# Editing a nanobody against a bacterial GYD domain-containing protein

The target is a GYD domain-containing protein from bacteria.

Target sequence: MSVFFMFGKYSMESLKQVSPDRTEKAVALIRRHGGDVKSMYTLLGEHDLVFIVNFPTMEEAMLASVGLNRLTGISFSTSPALTVEKFDKMIAKAGDI

Starting nanobody, numbered sequentially along the chain: EVQLLESGGGEVQPGGSLRLSCAASGFILSDRLTSWYRQAPGKQREWVSYISIYGSTDYAESVKGRFTISRDNAKNTLYLQMSSLRAEDTAVYYCAKLTSEESDDGTRTWDYVWGQGTLVTVKP

The predicted pose of the binder on its target:
Amino acid sequence: MSVFFMFGKYSMESLKQVSPDRTEKAVALIRRHGGDVKSMYTLLGEHDLVFIVNFPTMEEAMLASVGLNRLTGISFSTSPALTVEKFDKMIAKAGDI
Amino acid sequence: EVQLLESGGGEVQPGGSLRLSCAASGFILSDRLTSWYRQAPGKQREWVSYISIYGSTDYAESVKGRFTISRDNAKNTLYLQMSSLRAEDTAVYYCAKLTSEESDDGTRTWDYVWGQGTLVTVKP
Repeated sequence: MSVFFMFGKYSMESLKQVSPDRTEKAVALIRRHGGDVKSMYTLLGEHDLVFIVNFPTMEEAMLASVGLNRLTGISFSTSPALTVEKFDKMIAKAGDI
Repeated sequence: EVQLLESGGGEVQPGGSLRLSCAASGFILSDRLTSWYRQAPGKQREWVSYISIYGSTDYAESVKGRFTISRDNAKNTLYLQMSSLRAEDTAVYYCAKLTSEESDDGTRTWDYVWGQGTLVTVKP
């Protein structure tokens, strides 16, 4: 399982669809691709929301990203992620790179 | 206590039909999205269908046009009507209730509560 940050932008059409029903459908879609929702936030700034999710593979994350766009009209920019602690341990173990 | 109890599984010939039931207790079925999943031997559990709070439905492509999800709110029961069954539909079928908890910082975590499953066998 790997962590992904899914940054979303609303369109005018997707703003009309904001509802508890839409959120549950989005979660169900993530889970049907083997994903696990850690958290969801609405954002101020360049993006309008972020989902923090686990997926087994990059392929499932990509399929879920496309599926969520089709379901909601929200455009997602999806990034795999590591904790800063894990990154620091990797760099320390690697020595001179 | 939240419980989901599946029934209606059994053996059937190809092209046959079955209706699965999922009796829910400890919650109102229409207050949350509920789903059917299945797990074939040696495979991962896969999504089959859901019905949302407001009654909208969706289906996996492999079962579209053959399976119908529904609920009876008076009986607090979820159904899966399966028709035109194929050998690849052989699996343990699970119903699942989507649930969430909100933490103190407004973060919401999501999971499924699962039933025990009912076996559907489509003879080759």

All structures and effects on binding here are computed predictions, not measurements.

1. In the nanobody, Leu33 lies against target Glu24, Lys25 and Ala28, with a backbone hydrogen bond to Glu24. Binder Ser56 hydrogen-bonds to target Lys25, and binder Tyr112 rests on target Arg31. Is p.Leu33Arg + p.Ser56Gln + p.Tyr112Glu a poorer binder than the starting baseline? Prediction: Yes, a far poorer one. No reliable bound arrangement emerges. Arginine may be repelled by target Lys25, though any of the edits could be responsible.

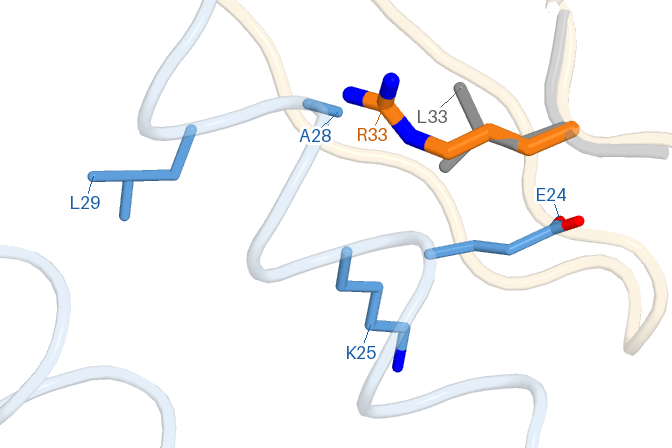
The p.Leu33Arg edit overlaid on the earlier pose, with the old side chain gray, the new one orange, and target Glu24, Lys25, Ala28 and Leu29 blue. Throughout, dashed lines are the polar contacts of just the one model drawn; the description keeps to bonds found in a majority of the models.

2. In the binder's CDR3 loop, Arg108 grazes target Lys38 and Ser39, Thr109 grazes target Lys38, and Trp110 covers target Thr23, Glu24, Val27 and Val37. Is binding tighter, looser or the same with p.Arg108Val + p.Thr109Ser + p.Trp110Tyr? Prediction: Tighter, and this becomes the baseline. Val108 and Ser109 remain peripheral, while Tyr110 sits on target Val27 and makes a backbone hydrogen bond to target Arg31. The smaller ring may fit better, or losing a positive charge near target Lys38 may help.

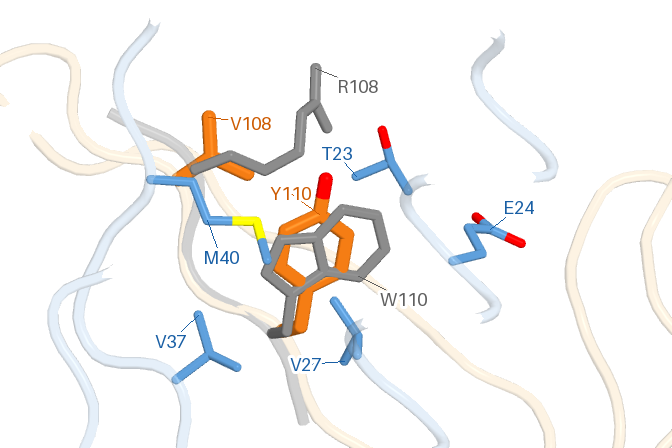
The p.Trp110Tyr and p.Arg108Val edits, with target Thr23, Glu24, Val27, Val37 and Met40.

3. Binder Tyr54 meets target Asp21 through packing and a backbone hydrogen bond. Binder Tyr110 contacts target Val27 and Arg31, and binder Asp111 forms a salt bridge with that arginine. Does p.Tyr54Asp + p.Tyr110Asn + p.Asp111Tyr help or hurt? Prediction: It hurts. The new contacts are uncertain. Plausible costs include an acid beside target Asp21, a missing ring over Val27 and the loss of Arg31's charge partner.

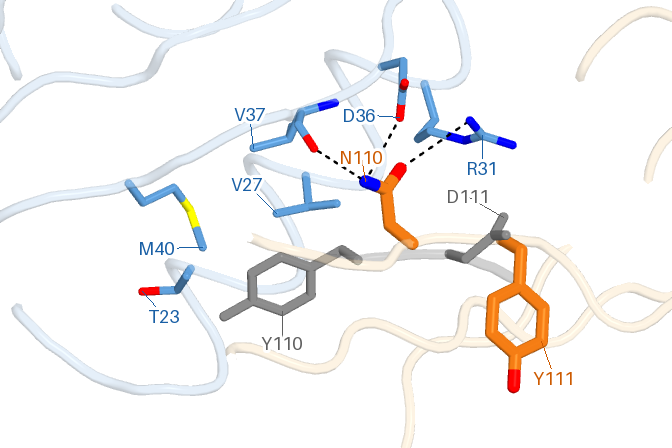
The p.Tyr110Asn and p.Asp111Tyr edits, with target residues including Val27, Arg31 and Val37.

4. Binder Tyr54, in CDR2, leans on target Asp21 and shares a backbone hydrogen bond with it. Is p.Tyr54Ser worse at binding than the baseline? Prediction: No, it is better, and the edit is kept. Ser54 retains the backbone bond and trades the packing for another hydrogen bond to Asp21. A small hydroxyl side chain probably suits this carboxylate better than a bulky ring does.

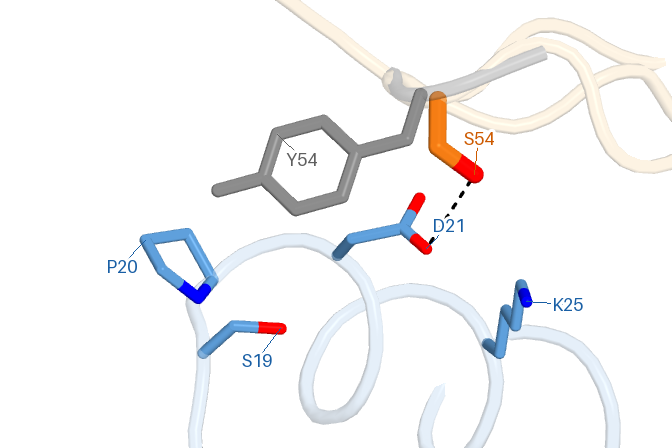
The p.Tyr54Ser edit, with target Ser19, Pro20, Asp21 and Lys25.

5. Binder Leu33 sits against target Glu24, Lys25 and Ala28, Ser54 bonds to target Asp21, and Tyr110 now rests on target Val27 and Met40. Is p.Leu33Lys + p.Ser54Tyr + p.Tyr110Leu a poorer binder than the baseline? Prediction: Yes, much poorer. The nanobody cannot be placed with confidence. The variant undoes the serine edit, removes the ring at 110 and puts a positive charge near target Lys25, all of which could contribute.

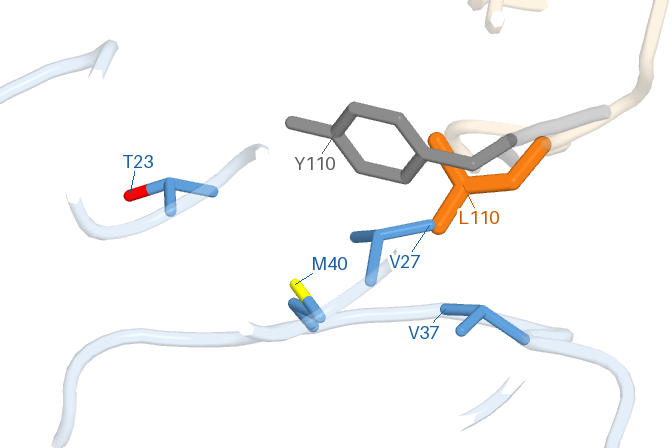
The p.Tyr110Leu edit overlaid on the earlier pose, with target Thr23, Val27, Val37 and Met40.

6. Binder Leu29 and Thr34, in CDR1, have no lasting contact with the target. What is the verdict on p.Leu29Val + p.Thr34Met: tighter, looser or the same? Prediction: About the same, so the baseline stands. Neither replacement engages the target, which probably explains the tolerance.

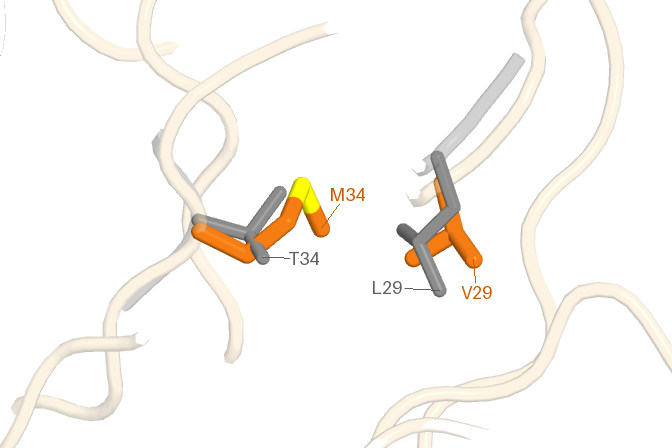
The binder edits p.Leu29Val and p.Thr34Met, with no target residue close enough to draw.

7. Binder Ser56 hydrogen-bonds to target Lys25. Does p.Ser56Lys help or hurt? Prediction: It hurts badly. Lys56 only brushes target Asp21 and Lys25, and the hydrogen bond is gone. Serine can accept a bond from the target's lysine, whereas a second lysine likely repels it.

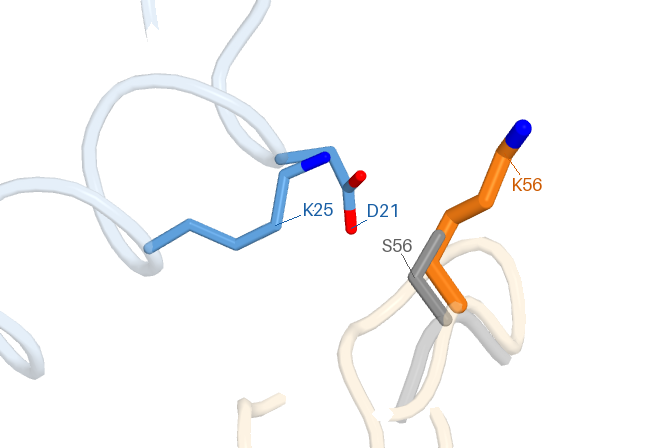
The p.Ser56Lys edit, with target Asp21 and Lys25.

8. Binder Leu33 contacts target Glu24, Lys25 and Ala28, and Tyr112 lies along target Arg31. Binder Ile53 covers target Pro20, Asp21 and Glu24, with a backbone hydrogen bond to Asp21. Does p.Leu33Ile + p.Ile53Leu + p.Tyr112His bind worse than the baseline? Prediction: Yes, far worse. There is no dependable complex to inspect. These fairly conservative swaps suggest that shape matters, but this trial cannot say where.

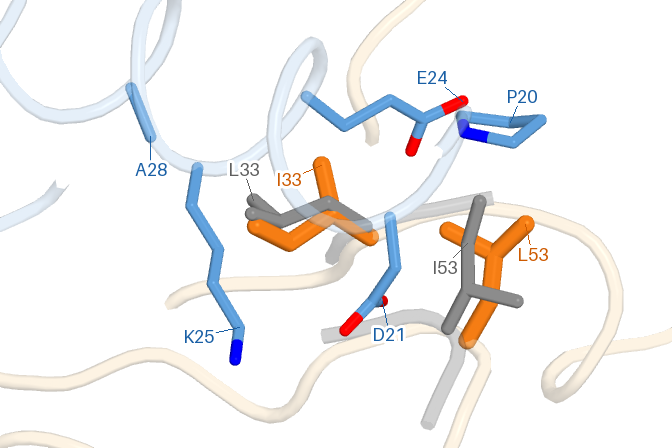
The p.Leu33Ile and p.Ile53Leu edits, with target Pro20, Asp21, Glu24, Lys25 and Ala28.

9. Binder Leu33 nestles against the target helix at Glu24, Lys25 and Ala28. Does p.Leu33Ile alone make a poorer binder than the baseline? Prediction: Yes, a far poorer one. The binding position is again unresolved, and this edit could by itself account for trial 8. Isoleucine has leucine's size and similar hydrophobicity, but it branches closer to the backbone, which may spoil the fit.

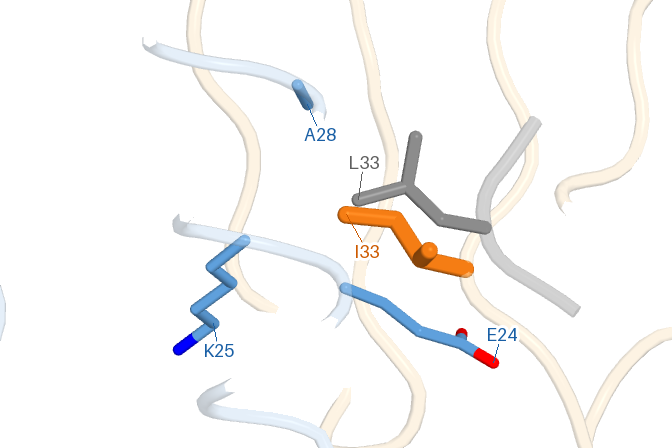
The p.Leu33Ile edit, with target Glu24, Lys25 and Ala28.

10. Binder Arg32 lies against target Glu24 and forms a salt bridge with it. Is binding tighter, looser or the same with p.Arg32Tyr? Prediction: Much looser. The variant finds no convincing position on the target. Tyrosine offers bulk but no positive charge, so losing the salt bridge is the likely cause.

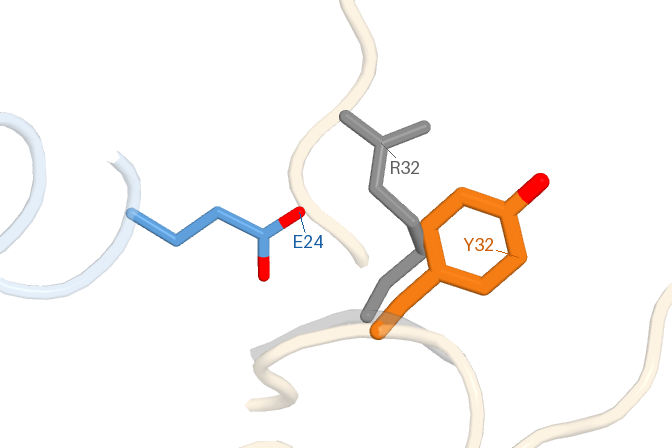
The binder edit p.Arg32Tyr, with target Glu24.

11. Binder Glu101 and Glu102, in CDR3, make no consistent target contact. Does p.Glu101Leu + p.Glu102Tyr help or hurt? Prediction: It helps, and both edits join the baseline. Neither new residue settles against the target, so their own contacts do not explain the gain. Binder Ser109 now presses against target Lys38, suggesting an indirect effect on the loop.

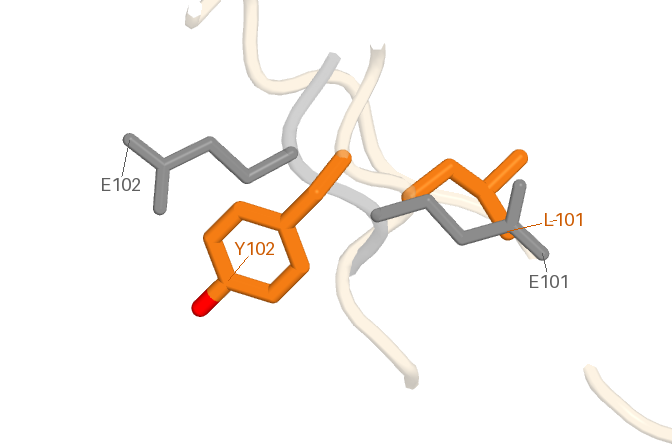
The p.Glu101Leu and p.Glu102Tyr edits, with no target residue within drawing range.

12. Binder Ile28, in CDR1, has no regular partner on the target. Is p.Ile28Ala worse at binding than the baseline? Prediction: No, it is roughly equivalent, and the baseline stays. Alanine has no partner either, so the trimmed atoms probably add little to the interface.

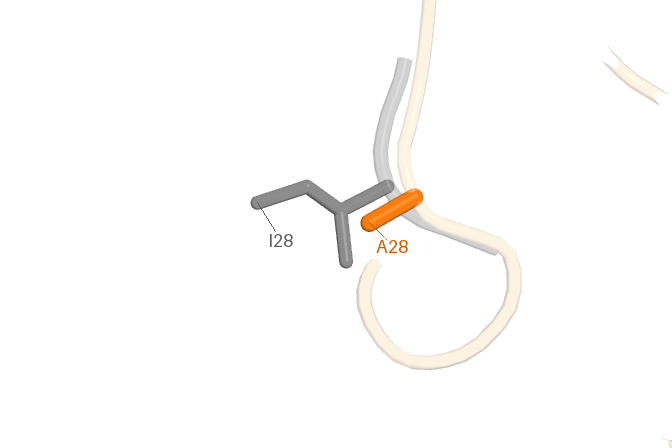
The binder edit p.Ile28Ala, with no target residue near enough to show.

13. Binder Ile28 and Leu29 both lack persistent target contacts. Is p.Ile28Ala + p.Leu29Val a poorer binder than the baseline? Prediction: No, about equivalent, and the edits are not kept. The smaller residues gain no stable contacts, suggesting that this part of CDR1 matters less than binder positions 32 and 33.

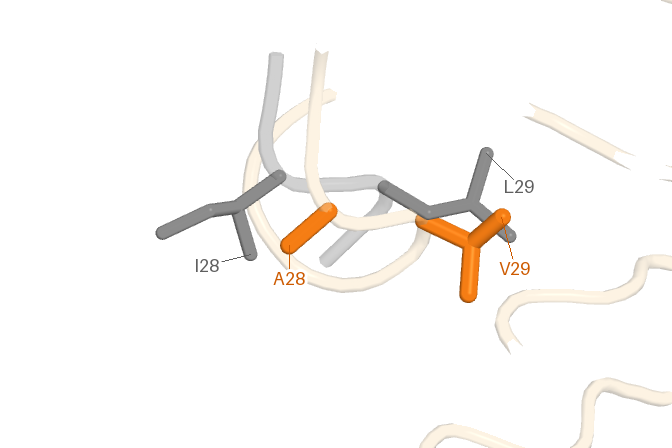
The binder edits p.Ile28Ala and p.Leu29Val, with no target residue close enough to draw.

14. Binder Ser52 hydrogen-bonds to target Asp21 and sits against target Lys25. What is the verdict on p.Ser52Arg: tighter, looser or the same? Prediction: Far looser. The modelled complex is too uncertain to assign contacts. Arginine could in principle pair with Asp21, but it is probably too large here and brings like charge close to Lys25.

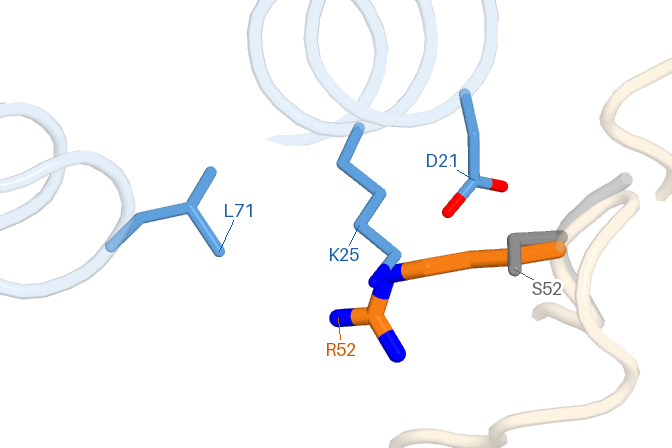
The p.Ser52Arg edit overlaid on the earlier pose, with target Asp21, Lys25 and Leu71.

15. Binder Ile53 spans target Pro20, Asp21 and Glu24, Ser54 hydrogen-bonds to target Asp21, and Asp111 pairs with target Arg31. Does p.Ile53His + p.Ser54Tyr + p.Asp111Glu help or hurt? Prediction: It hurts greatly. His53 merely skims Asp21, and Tyr54 rests on it without the hydrogen bonds. Binder Ser52 and Ser109 also lose their packing against target Lys25 and Lys38, respectively. Glu111 keeps the salt bridge, making the CDR2 edits the likelier cause.

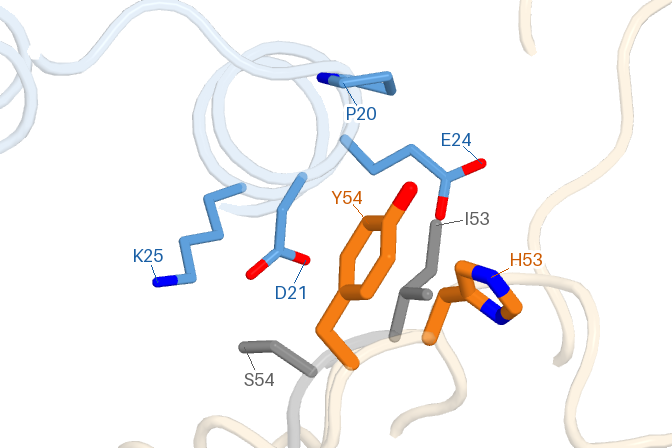
The p.Ile53His and p.Ser54Tyr edits, with target Pro20, Asp21, Glu24 and Lys25.

16. Binder Arg32 supplies packing and an opposite charge to target Glu24. Is p.Arg32Asn worse at binding than the baseline? Prediction: Yes, much worse. No trustworthy binding geometry results. A small neutral residue fares as poorly as the large neutral tyrosine, which suggests that arginine's charge and reach matter.

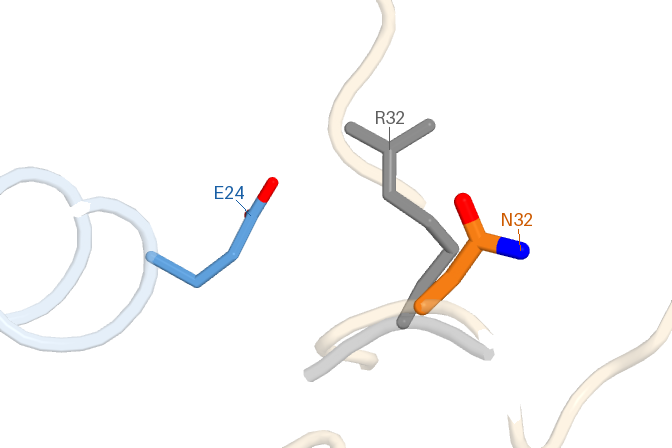
The binder edit p.Arg32Asn, with target Glu24.

17. Binder Tyr50 lies over target Lys25 and Ala28, Ile53 covers target Pro20, Asp21 and Glu24, and Ser54 bonds to target Asp21. Is p.Tyr50Ile + p.Ile53Asp + p.Ser54Gln a poorer binder than the baseline? Prediction: Yes, far poorer. Its placement on the target is unclear. Asp53 may be repelled by target Asp21 and Glu24, though losing the ring at 50 or the serine at 54 could also contribute.

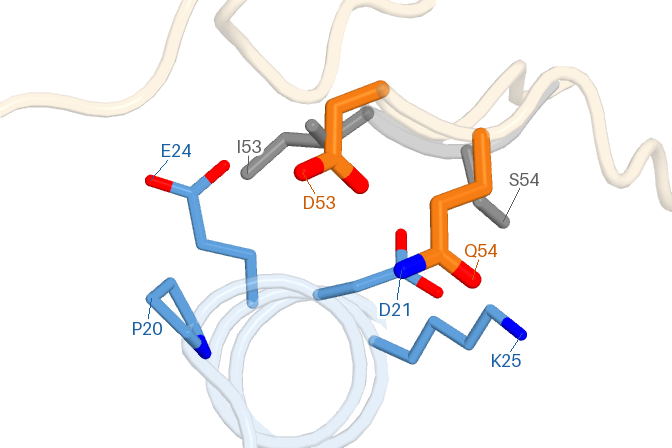
The p.Ile53Asp and p.Ser54Gln edits overlaid on the earlier pose, with target Pro20, Asp21, Glu24 and Lys25.

The best design is the baseline from trial 11, carrying p.Tyr54Ser + p.Glu101Leu + p.Glu102Tyr + p.Arg108Val + p.Thr109Ser + p.Trp110Tyr. It is predicted to bind far better than the start, with a confidently modelled interface.

Final sequence: EVQLLESGGGEVQPGGSLRLSCAASGFILSDRLTSWYRQAPGKQREWVSYISISGSTDYAESVKGRFTISRDNAKNTLYLQMSSLRAEDTAVYYCAKLTSLYSDDGTVSYDYVWGQGTLVTVKP

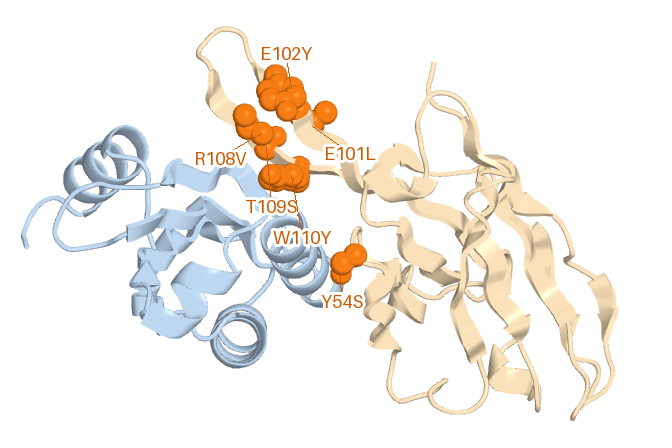
The final complex, with the target pale blue, the binder pale orange and side chains that differ from the start as orange spheres.

The predictions favor a binder that matches the charges and shape of the target's helical surface from Pro20 to Arg32. In CDR1, that means arginine at 32 for target Glu24, and leucine specifically at 33. In CDR2, they favor small hydroxyl side chains at 52, 54 and 56 for target Asp21 and Lys25. Binder Tyr50 and Ile53 supply packing, though neither is edited alone.

In CDR3, the favored design sets Tyr110 against target Val27, Val37 and Met40, and offers target Arg31 an acid at 111 and a ring at 112. It also replaces the glutamates at 101 and 102. All of these preferences rest on combined edits. Binder Trp47 and Asp58 meet target Arg32, and binder Leu98 meets target Glu24 and Val27, but alternatives there are untested.

The predictions tolerate the edits tried at binder positions 28, 29 and 34. They argue against neutral residues at 32, even a close substitute for Leu33, and long, positively charged side chains at 52 or 56 beside target Lys25.